The binder covered a largely helical patch of phosphopantetheine adenylyltransferase, along with the neighbouring loops and strands. All structures and binding effects here were predicted by computation, and none was measured.

Target sequence: MTMKAVFAGSFDPPTSGHIDIIRRASPIFAELRIVVGHNLLKQPLLSLEKRMDMLRRLVEADGLPNVTIDSWDGLIAEYARVEGCGVLVRSVRSMADIPYEQTMSSFNRRMEEGLETLIMFSRPEFADISSSAVRELLAWKRLPPGIVPDLVQKELELSLGPLLQS

Starting binder, an 83-residue miniprotein: QDFGFPIEQLKEYARLLAKAIIDGDDDRVVKLAAGADPNDDEAVINAAIEILQRFAAAQGGELSEEQIEQIREFLREQLKKLR

In silico complex, binder last:
């Protein structure tokens, strides 16, 4: 395996669905870059530095030495070019997402010739987990177990106070 | 509230979507635009934004009102160039 890949997102917060994709993508590629987007119009739930720190700690805890955490404020196709990554990894939860992923894949290839998009299907147990769903639950001070990794749960409780787990 | 793409990435996707709607040269985008009139600037803008919102939703995210407004303003300027 000689190919470098990118898995980009807000990770605000990182979820169990994100970690599932990272664990499954890591052994496929020589390197996997987890790229956290920034230059946002509004304050995220967690600072960029906290999101990156949590991802680094999660990757370290899983023993994934070929995974690194980075941030980017521009075009993801340009990041891929500059960092020598030939693949964007995208997760898809249902067939309804495919036309949009195909469109964006085509655009990214036009921006950077040779850039491929690999679709990884979310496992069914993670299909309903998203950062926006987590943020909605947190607005009610709730976070059922298994939706985010334990490390992320602890960090959220340090930032927001105790959370109901049921 | 975003799906992790910087505003400049969102703007570039929006520009490409709008161009494809106007030119009619991307069958997938034309189908996703649901018959938006390519000669109606606001229809093109609304269709491009809706497609982009669906892309964000596929990744478990959403566009904020501020992101939508910035993209809308950007596209109004871009349509002067695309026509």

Each candidate was compared with the template, meaning the best design up to that point. Mutated residues are the binder's, and their contact partners are the target's.

## Candidate 1: positions 7 and 28

The mutations were isoleucine 7 to leucine and arginine 28 to glutamine. Ile7, in helix 1, had rested on Leu41, while Arg28, in helix 2, had touched Pro99 and hydrogen-bonded to Gln102. Predicted binding was much weaker than the starting design's. No reliable pose emerged, so the contacts offered no explanation.

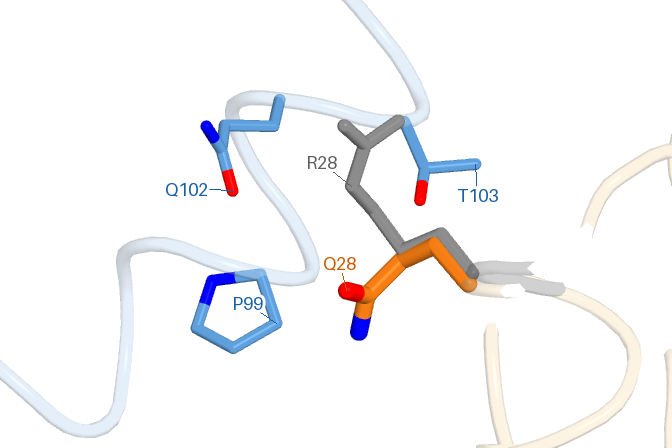
Arginine 28 to glutamine, overlaid on the earlier pose near Pro99, Gln102 and Thr103, with the old side chain gray, the new one orange and target residues blue. Only one of the repeated predictions is pictured each time, with dashes for its possible hydrogen bonds; the text counts only contacts that most of the models share.

## Candidate 2: positions 16 and 55

The binder was changed by leucine 16 to methionine and phenylalanine 55 to tyrosine. Leu16, in helix 1, had touched Phe107, and Phe55, in helix 3, had sat against Arg90, Tyr100, Glu101 and Met104. No net effect on binding was predicted, and the template stayed. Met16 additionally reached Arg110 and Met111, while Tyr55 hydrogen-bonded to Arg90 but left Glu101. The effects may have been small or offsetting.

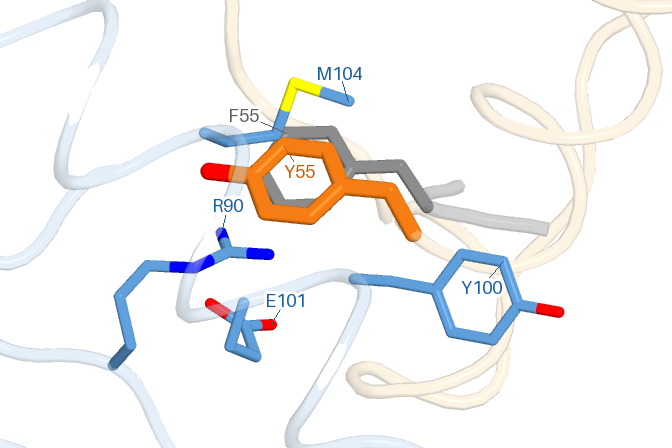
Phenylalanine 55 to tyrosine beside Arg90, Tyr100, Glu101 and Met104.

## Candidate 3: positions 8 and 16

Glutamate 8 to alanine, in helix 1, accompanied leucine 16 to methionine. Glu8 had grazed Leu75, and Leu16 had touched Phe107. Computed binding strength seemed higher, and this became the template. Ala8 brushed Asp73, Gly74 and Leu75, while Met16 spanned Phe107, Arg110 and Met111. Methionine's flexible reach and the removal of an acid near the target's Asp73 could both have helped.

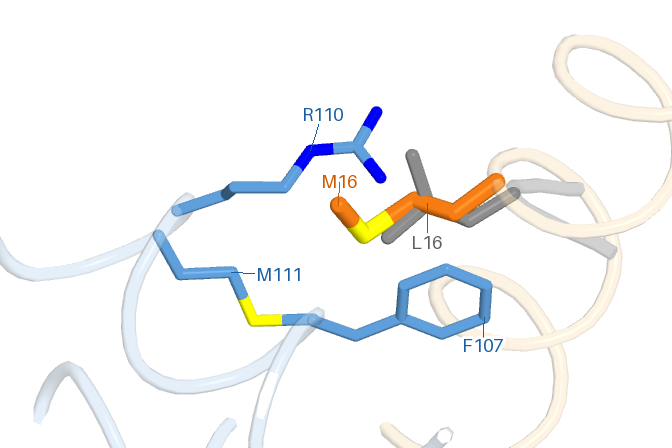
Leucine 16 to methionine beside Phe107, Arg110 and Met111.

## Candidate 4: positions 7 and 32

This paired isoleucine 7 to valine with leucine 32 to phenylalanine. Ile7 had touched Leu41 and made a backbone hydrogen bond with Asn39, and Leu32, in helix 2, had leaned on Tyr100. The predicted advantage went heavily to the template. The binder docked differently, with Val7 lacking a stable partner and Phe32 only grazing Leu40. Either size change might have spoiled the fit.

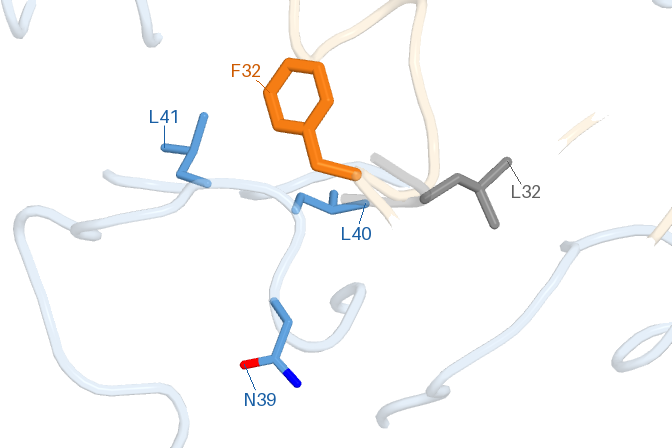
Leucine 32 to phenylalanine near Asn39, Leu40 and Leu41, with the old binder overlaid on the new pose.

## Candidate 5: positions 6 and 13

Next came proline 6 to arginine and tyrosine 13 to glutamate. Pro6, in the N-terminal loop, had touched Gly37, Leu40 and Asp73. Tyr13, in helix 1, had nestled among Met104, Phe107, Asn108 and Met111, hydrogen-bonding to Asn108. The variant was expected to bind far less strongly. It found no dependable pose, perhaps because a charge replaced a ring in greasy surroundings, or because the loop lost proline's rigidity.

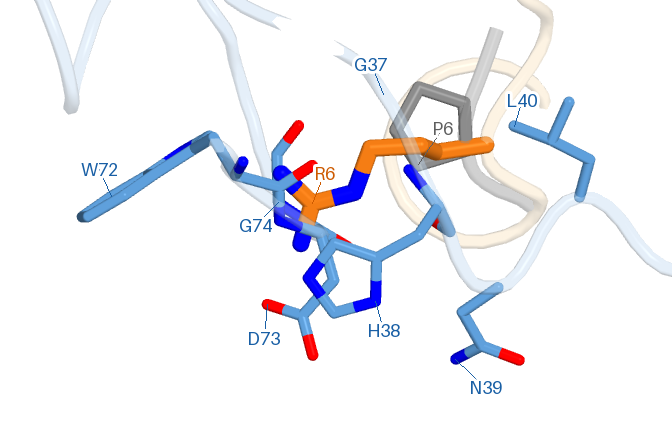
Proline 6 to arginine, overlaid on the earlier pose near Gly37, Leu40 and Asp73.

## Candidate 6: positions 2 and 13

Here aspartate 2 to glutamate joined tyrosine 13 to aspartate. Asp2, in the loop, had touched His18 and hydrogen-bonded to Ser10, Ser131 and the Phe11 backbone, while Tyr13 had occupied the patch around Phe107. Modelled binding was far lower. Again no pose was trustworthy, consistent with that patch disfavoring acids, although Glu2 could have contributed.

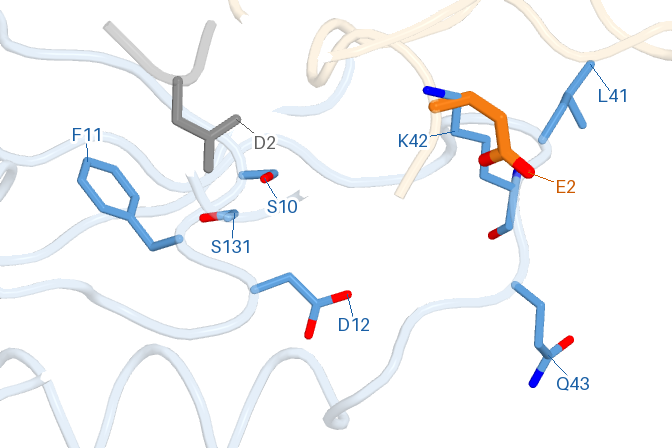
Aspartate 2 to glutamate, overlaid on the earlier pose near Ser10, Phe11 and Ser131.

## Candidate 7: positions 2 and 5

Both mutations lay in the loop: aspartate 2 to glutamate and phenylalanine 5 to valine. Asp2 had bonded to Ser10, Phe11 and Ser131, and Phe5 had skimmed Leu40. Binding was predicted to be much weaker. In a different pose, Glu2 had no lasting contact and Val5 met Arg110. The longer acid may have missed aspartate's hydrogen bonds, or the loop may have needed the ring.

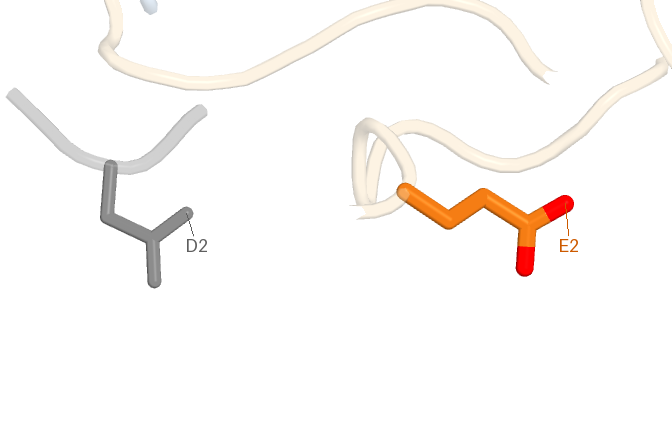
Aspartate 2 to glutamate, with the old binder overlaid on the new pose and no target residue close enough to draw.

## Candidate 8: positions 28 and 55

The binder received arginine 28 to glutamate and phenylalanine 55 to tyrosine. Arg28 had touched Gln102, and Phe55 had lain on Tyr100 and Met104. Severely impaired binding was predicted. The pose shifted: Glu28 kept Gln102, but Tyr55 moved to Leu75, Met104, Phe107 and Asn108. Since Tyr55 had been tolerated in candidate 2, the charge reversal was the likelier cause.

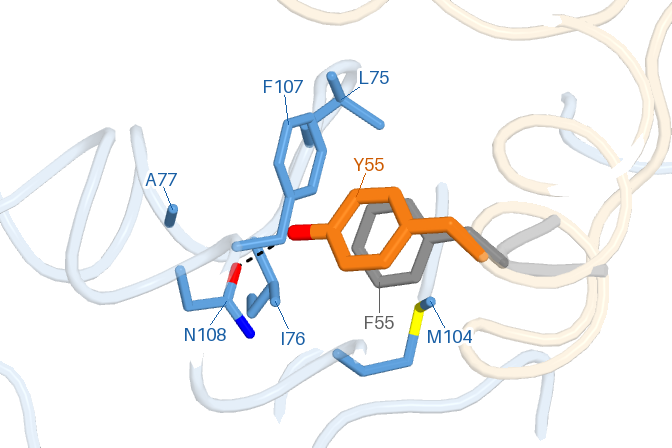
Phenylalanine 55 to tyrosine near Leu75, Met104, Phe107 and Asn108, with the old binder overlaid on the new pose.

## Candidate 9: positions 6 and 55

This combined proline 6 to leucine with phenylalanine 55 to leucine. Pro6 had contacted Gly37, Leu40 and Asp73, and Phe55 had contacted Tyr100 and Met104. Computed binding strength seemed far below the template's. The binder shifted, leaving Leu6 with only Leu40 and Leu55 with only Met104. Hydrophobicity alone apparently could not replace the shape of one or both rings.

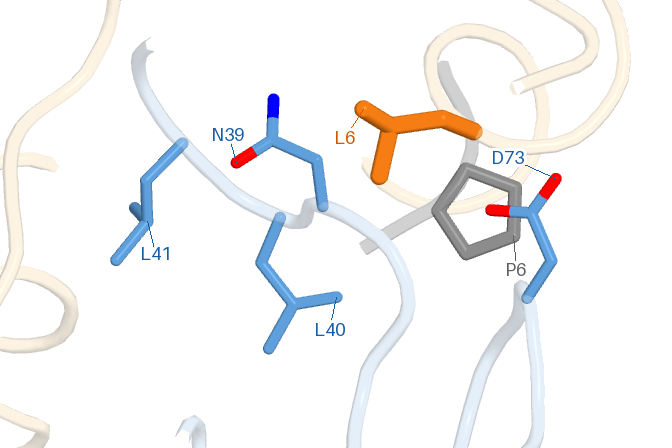
Proline 6 to leucine near Leu40 and Asp73, with the old binder overlaid on the new pose.

## Candidate 10: positions 3 and 8

Phenylalanine 3 to leucine, in the loop, came with alanine 8 to aspartate. Phe3 had brushed Ser10, and Ala8 had brushed Asp73, Gly74 and Leu75. The template had the predicted advantage. Leu3 grazed Gly9 and Ser10, and Asp8 only Leu75. Repulsion from the target's Asp73 was plausible, though such faint contacts explained little.

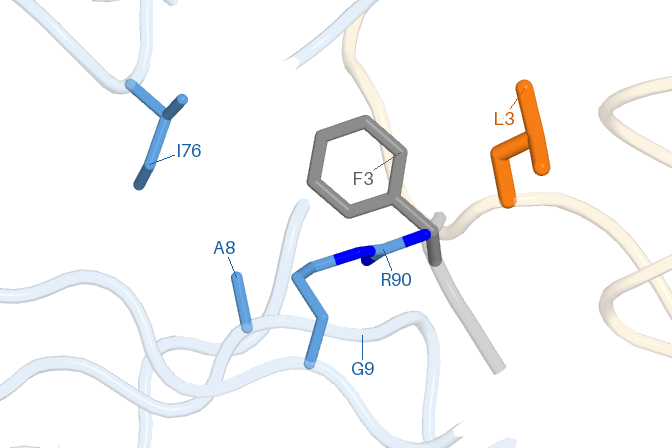
Phenylalanine 3 to leucine near the target's Ala8, Gly9, Ile76 and Arg90.

## Candidate 11: positions 1 and 58

The mutations were glutamine 1 to asparagine and alanine 58 to threonine. The terminal Gln1 had touched Phe7 and Arg90, while Ala58, in helix 3, had touched Asp97. Their backbones had hydrogen-bonded to Ser91 and Arg93, respectively. The variant was expected to bind more strongly and became the template, retaining Ala8 and Met16. Asn1 only skimmed Lys42, Ser132 and Arg135, whereas Thr58 packed against Asp97 and Tyr100 and hydrogen-bonded to Glu101. Threonine's methyl and hydroxyl plausibly suited this mixed surface, but neither mutation was tested alone.

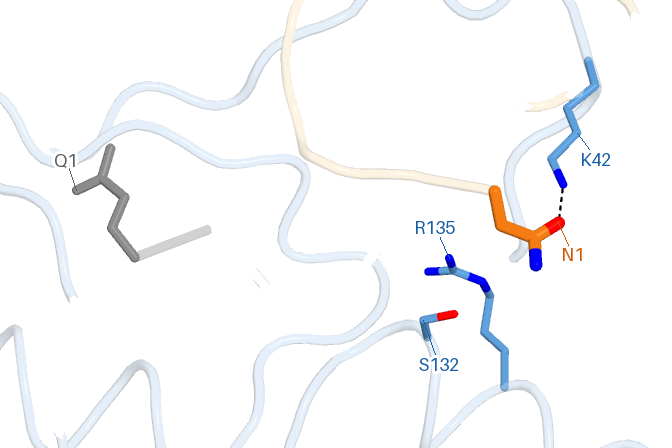
Glutamine 1 to asparagine near Lys42, Ser132 and Arg135, with the old binder overlaid on the new pose.

## Candidate 12: positions 9 and 16

Helix 1 took glutamine 9 to methionine and methionine 16 to asparagine. Gln9 had touched Leu75 and hydrogen-bonded to the Ile76 backbone, and Met16 had covered Phe107, Arg110 and Met111. Modelled binding was much lower. Met9 touched both partners without the hydrogen bond, and Asn16 kept only Phe107. Each position probably received unsuitable polarity.

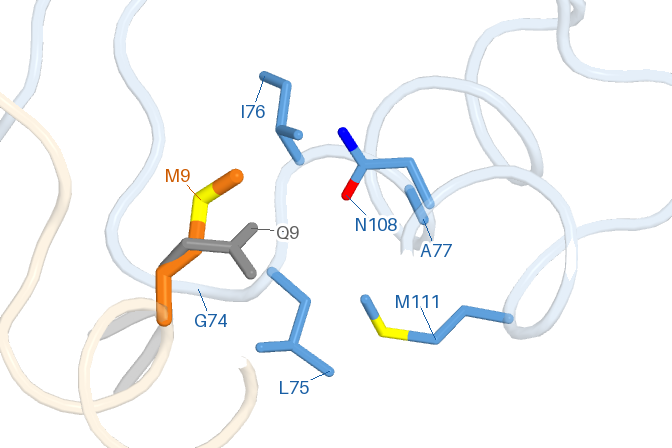
Glutamine 9 to methionine beside Leu75 and Ile76.

## Candidate 13: positions 8 and 13

This tested alanine 8 to tyrosine with tyrosine 13 to histidine. Ala8 had grazed Asp73 through Leu75, and Tyr13 had contacted Met104, Phe107, Asn108 and Met111. Predicted binding was far weaker. Tyr8 rested on Gly74, while His13 kept the Asn108 hydrogen bond but lost Met111. That bond evidently could not offset a smaller ring at 13, added bulk at 8, or both.

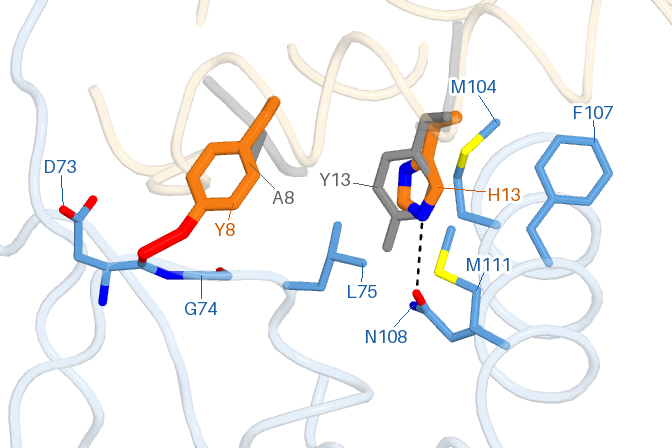
Tyrosine 13 to histidine and alanine 8 to tyrosine near Gly74, Met104, Phe107, Asn108 and Met111.

## Candidate 14: positions 4 and 9

The binder was altered by glycine 4 to asparagine and glutamine 9 to isoleucine. Gly4, in the loop, had skimmed Gly9, Ser10 and Gly37, and Gln9 had engaged Leu75 and Ile76. A large impairment of binding was predicted. Asn4 pressed on Gly9 and Gly37, and Ile9 on Gly74 and Leu75. The Ile76 hydrogen bond vanished again, a plausible cause alongside crowding in the loop.

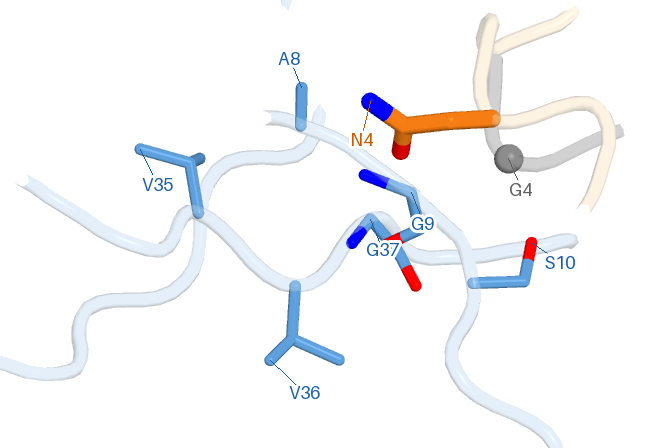
Glycine 4 to asparagine beside Gly9, Ser10 and Gly37.

## Candidate 15: positions 1 and 55

Asparagine 1 to aspartate accompanied phenylalanine 55 to glutamine. Asn1 had brushed Lys42, Ser132 and Arg135, and Phe55 had contacted Arg90, Tyr100, Glu101 and Met104. Computed binding strength seemed lower. Asp1 hydrogen-bonded to Ser10 and Ser131, and Gln55 to Glu101, but the binder's Thr58 lost its own bond to Glu101. The new polar contacts apparently did not repay that loss and the missing ring.

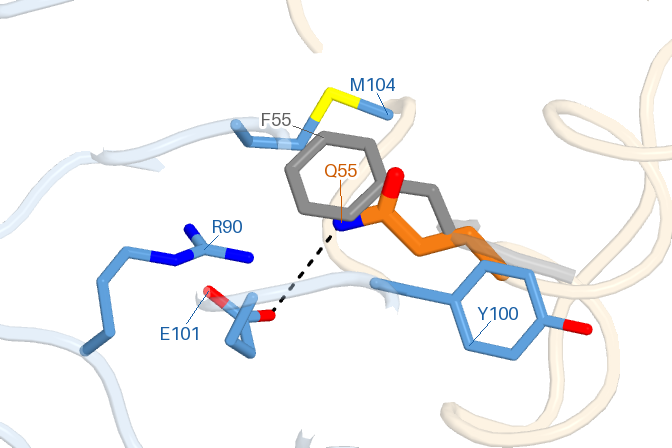
Phenylalanine 55 to glutamine beside Arg90, Tyr100, Glu101 and Met104.

## Candidate 16: positions 7 and 16

Isoleucine 7 to threonine was paired with methionine 16 to aspartate. Ile7 had lain on Leu41, and Met16 on Phe107, Arg110 and Met111. The prediction strongly favored the template. No credible pose formed, possibly because two hydrophobic contacts had been handed to polar side chains.

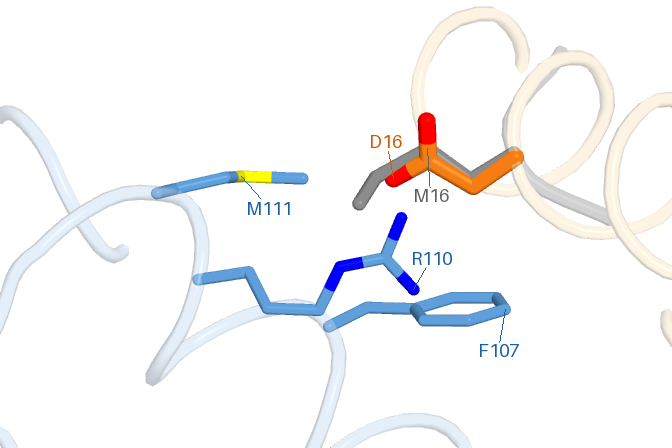
Methionine 16 to aspartate, overlaid on the earlier pose near Phe107, Arg110 and Met111.

## Candidate 17: positions 4 and 55

This brought glycine 4 to glutamine and phenylalanine 55 to asparagine. Gly4 had grazed Gly9, Ser10 and Gly37, and Phe55 had touched Arg90, Tyr100, Glu101 and Met104. The variant was expected to bind much less strongly. Gln4 met Ser10, and Asn55 kept only Tyr100 and Met104. Losing the ring or glycine's flexibility could have been responsible.

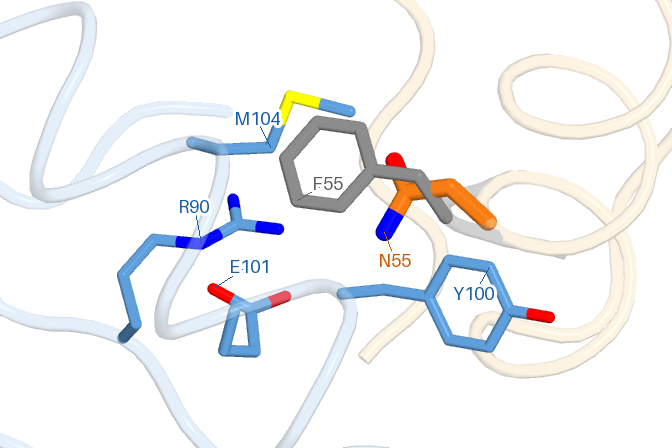
Phenylalanine 55 to asparagine beside Arg90, Tyr100, Glu101 and Met104.

## What the predictions favored

Candidate 11 was the best overall, predicted to bind far better than the start, with a confidently modelled interface. It carried glutamine 1 to asparagine, glutamate 8 to alanine, leucine 16 to methionine and alanine 58 to threonine.

Final binder: NDFGFPIAQLKEYARMLAKAIIDGDDDRVVKLAAGADPNDDEAVINAAIEILQRFAATQGGELSEEQIEQIREFLREQLKKLR

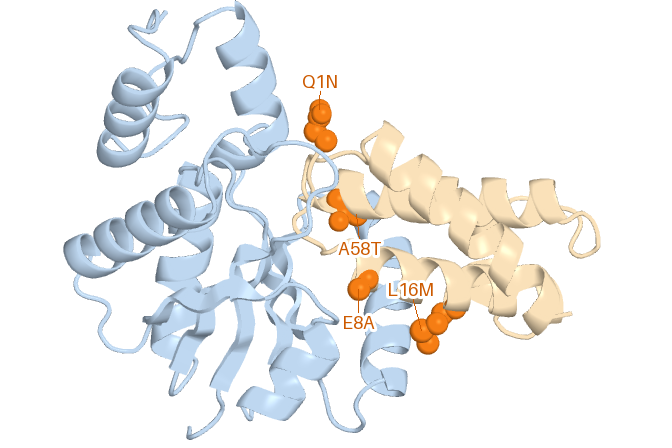
The final complex, with the target pale blue, the binder pale orange and the side chains changed from the start as orange spheres.

Because mutations came in pairs, individual preferences remained inferences. The predictions favored covering the target's Met104, Phe107 and Met111 with large, mostly nonpolar side chains: the binder's Tyr13, Met16 and Leu17. Against the target's Tyr100, they favored an aromatic ring at binder position 55, supported by Leu32, Ile51 and Arg54. Polar groups fitted where they had specific partners, with the binder's Gln9 bonding to the Ile76 backbone and its Thr58 and Gln59 to Glu101.

Elsewhere on the binder, the predictions favored keeping Pro6, Ile7 against the target's Leu41, and Arg28 near its Gln102, along with small residues at 4 and 8. They argued against lengthening Asp2, putting acids at 8, 13, 16 or 28, making position 9 hydrophobic, or trading the ring at 55 for leucine or an amide.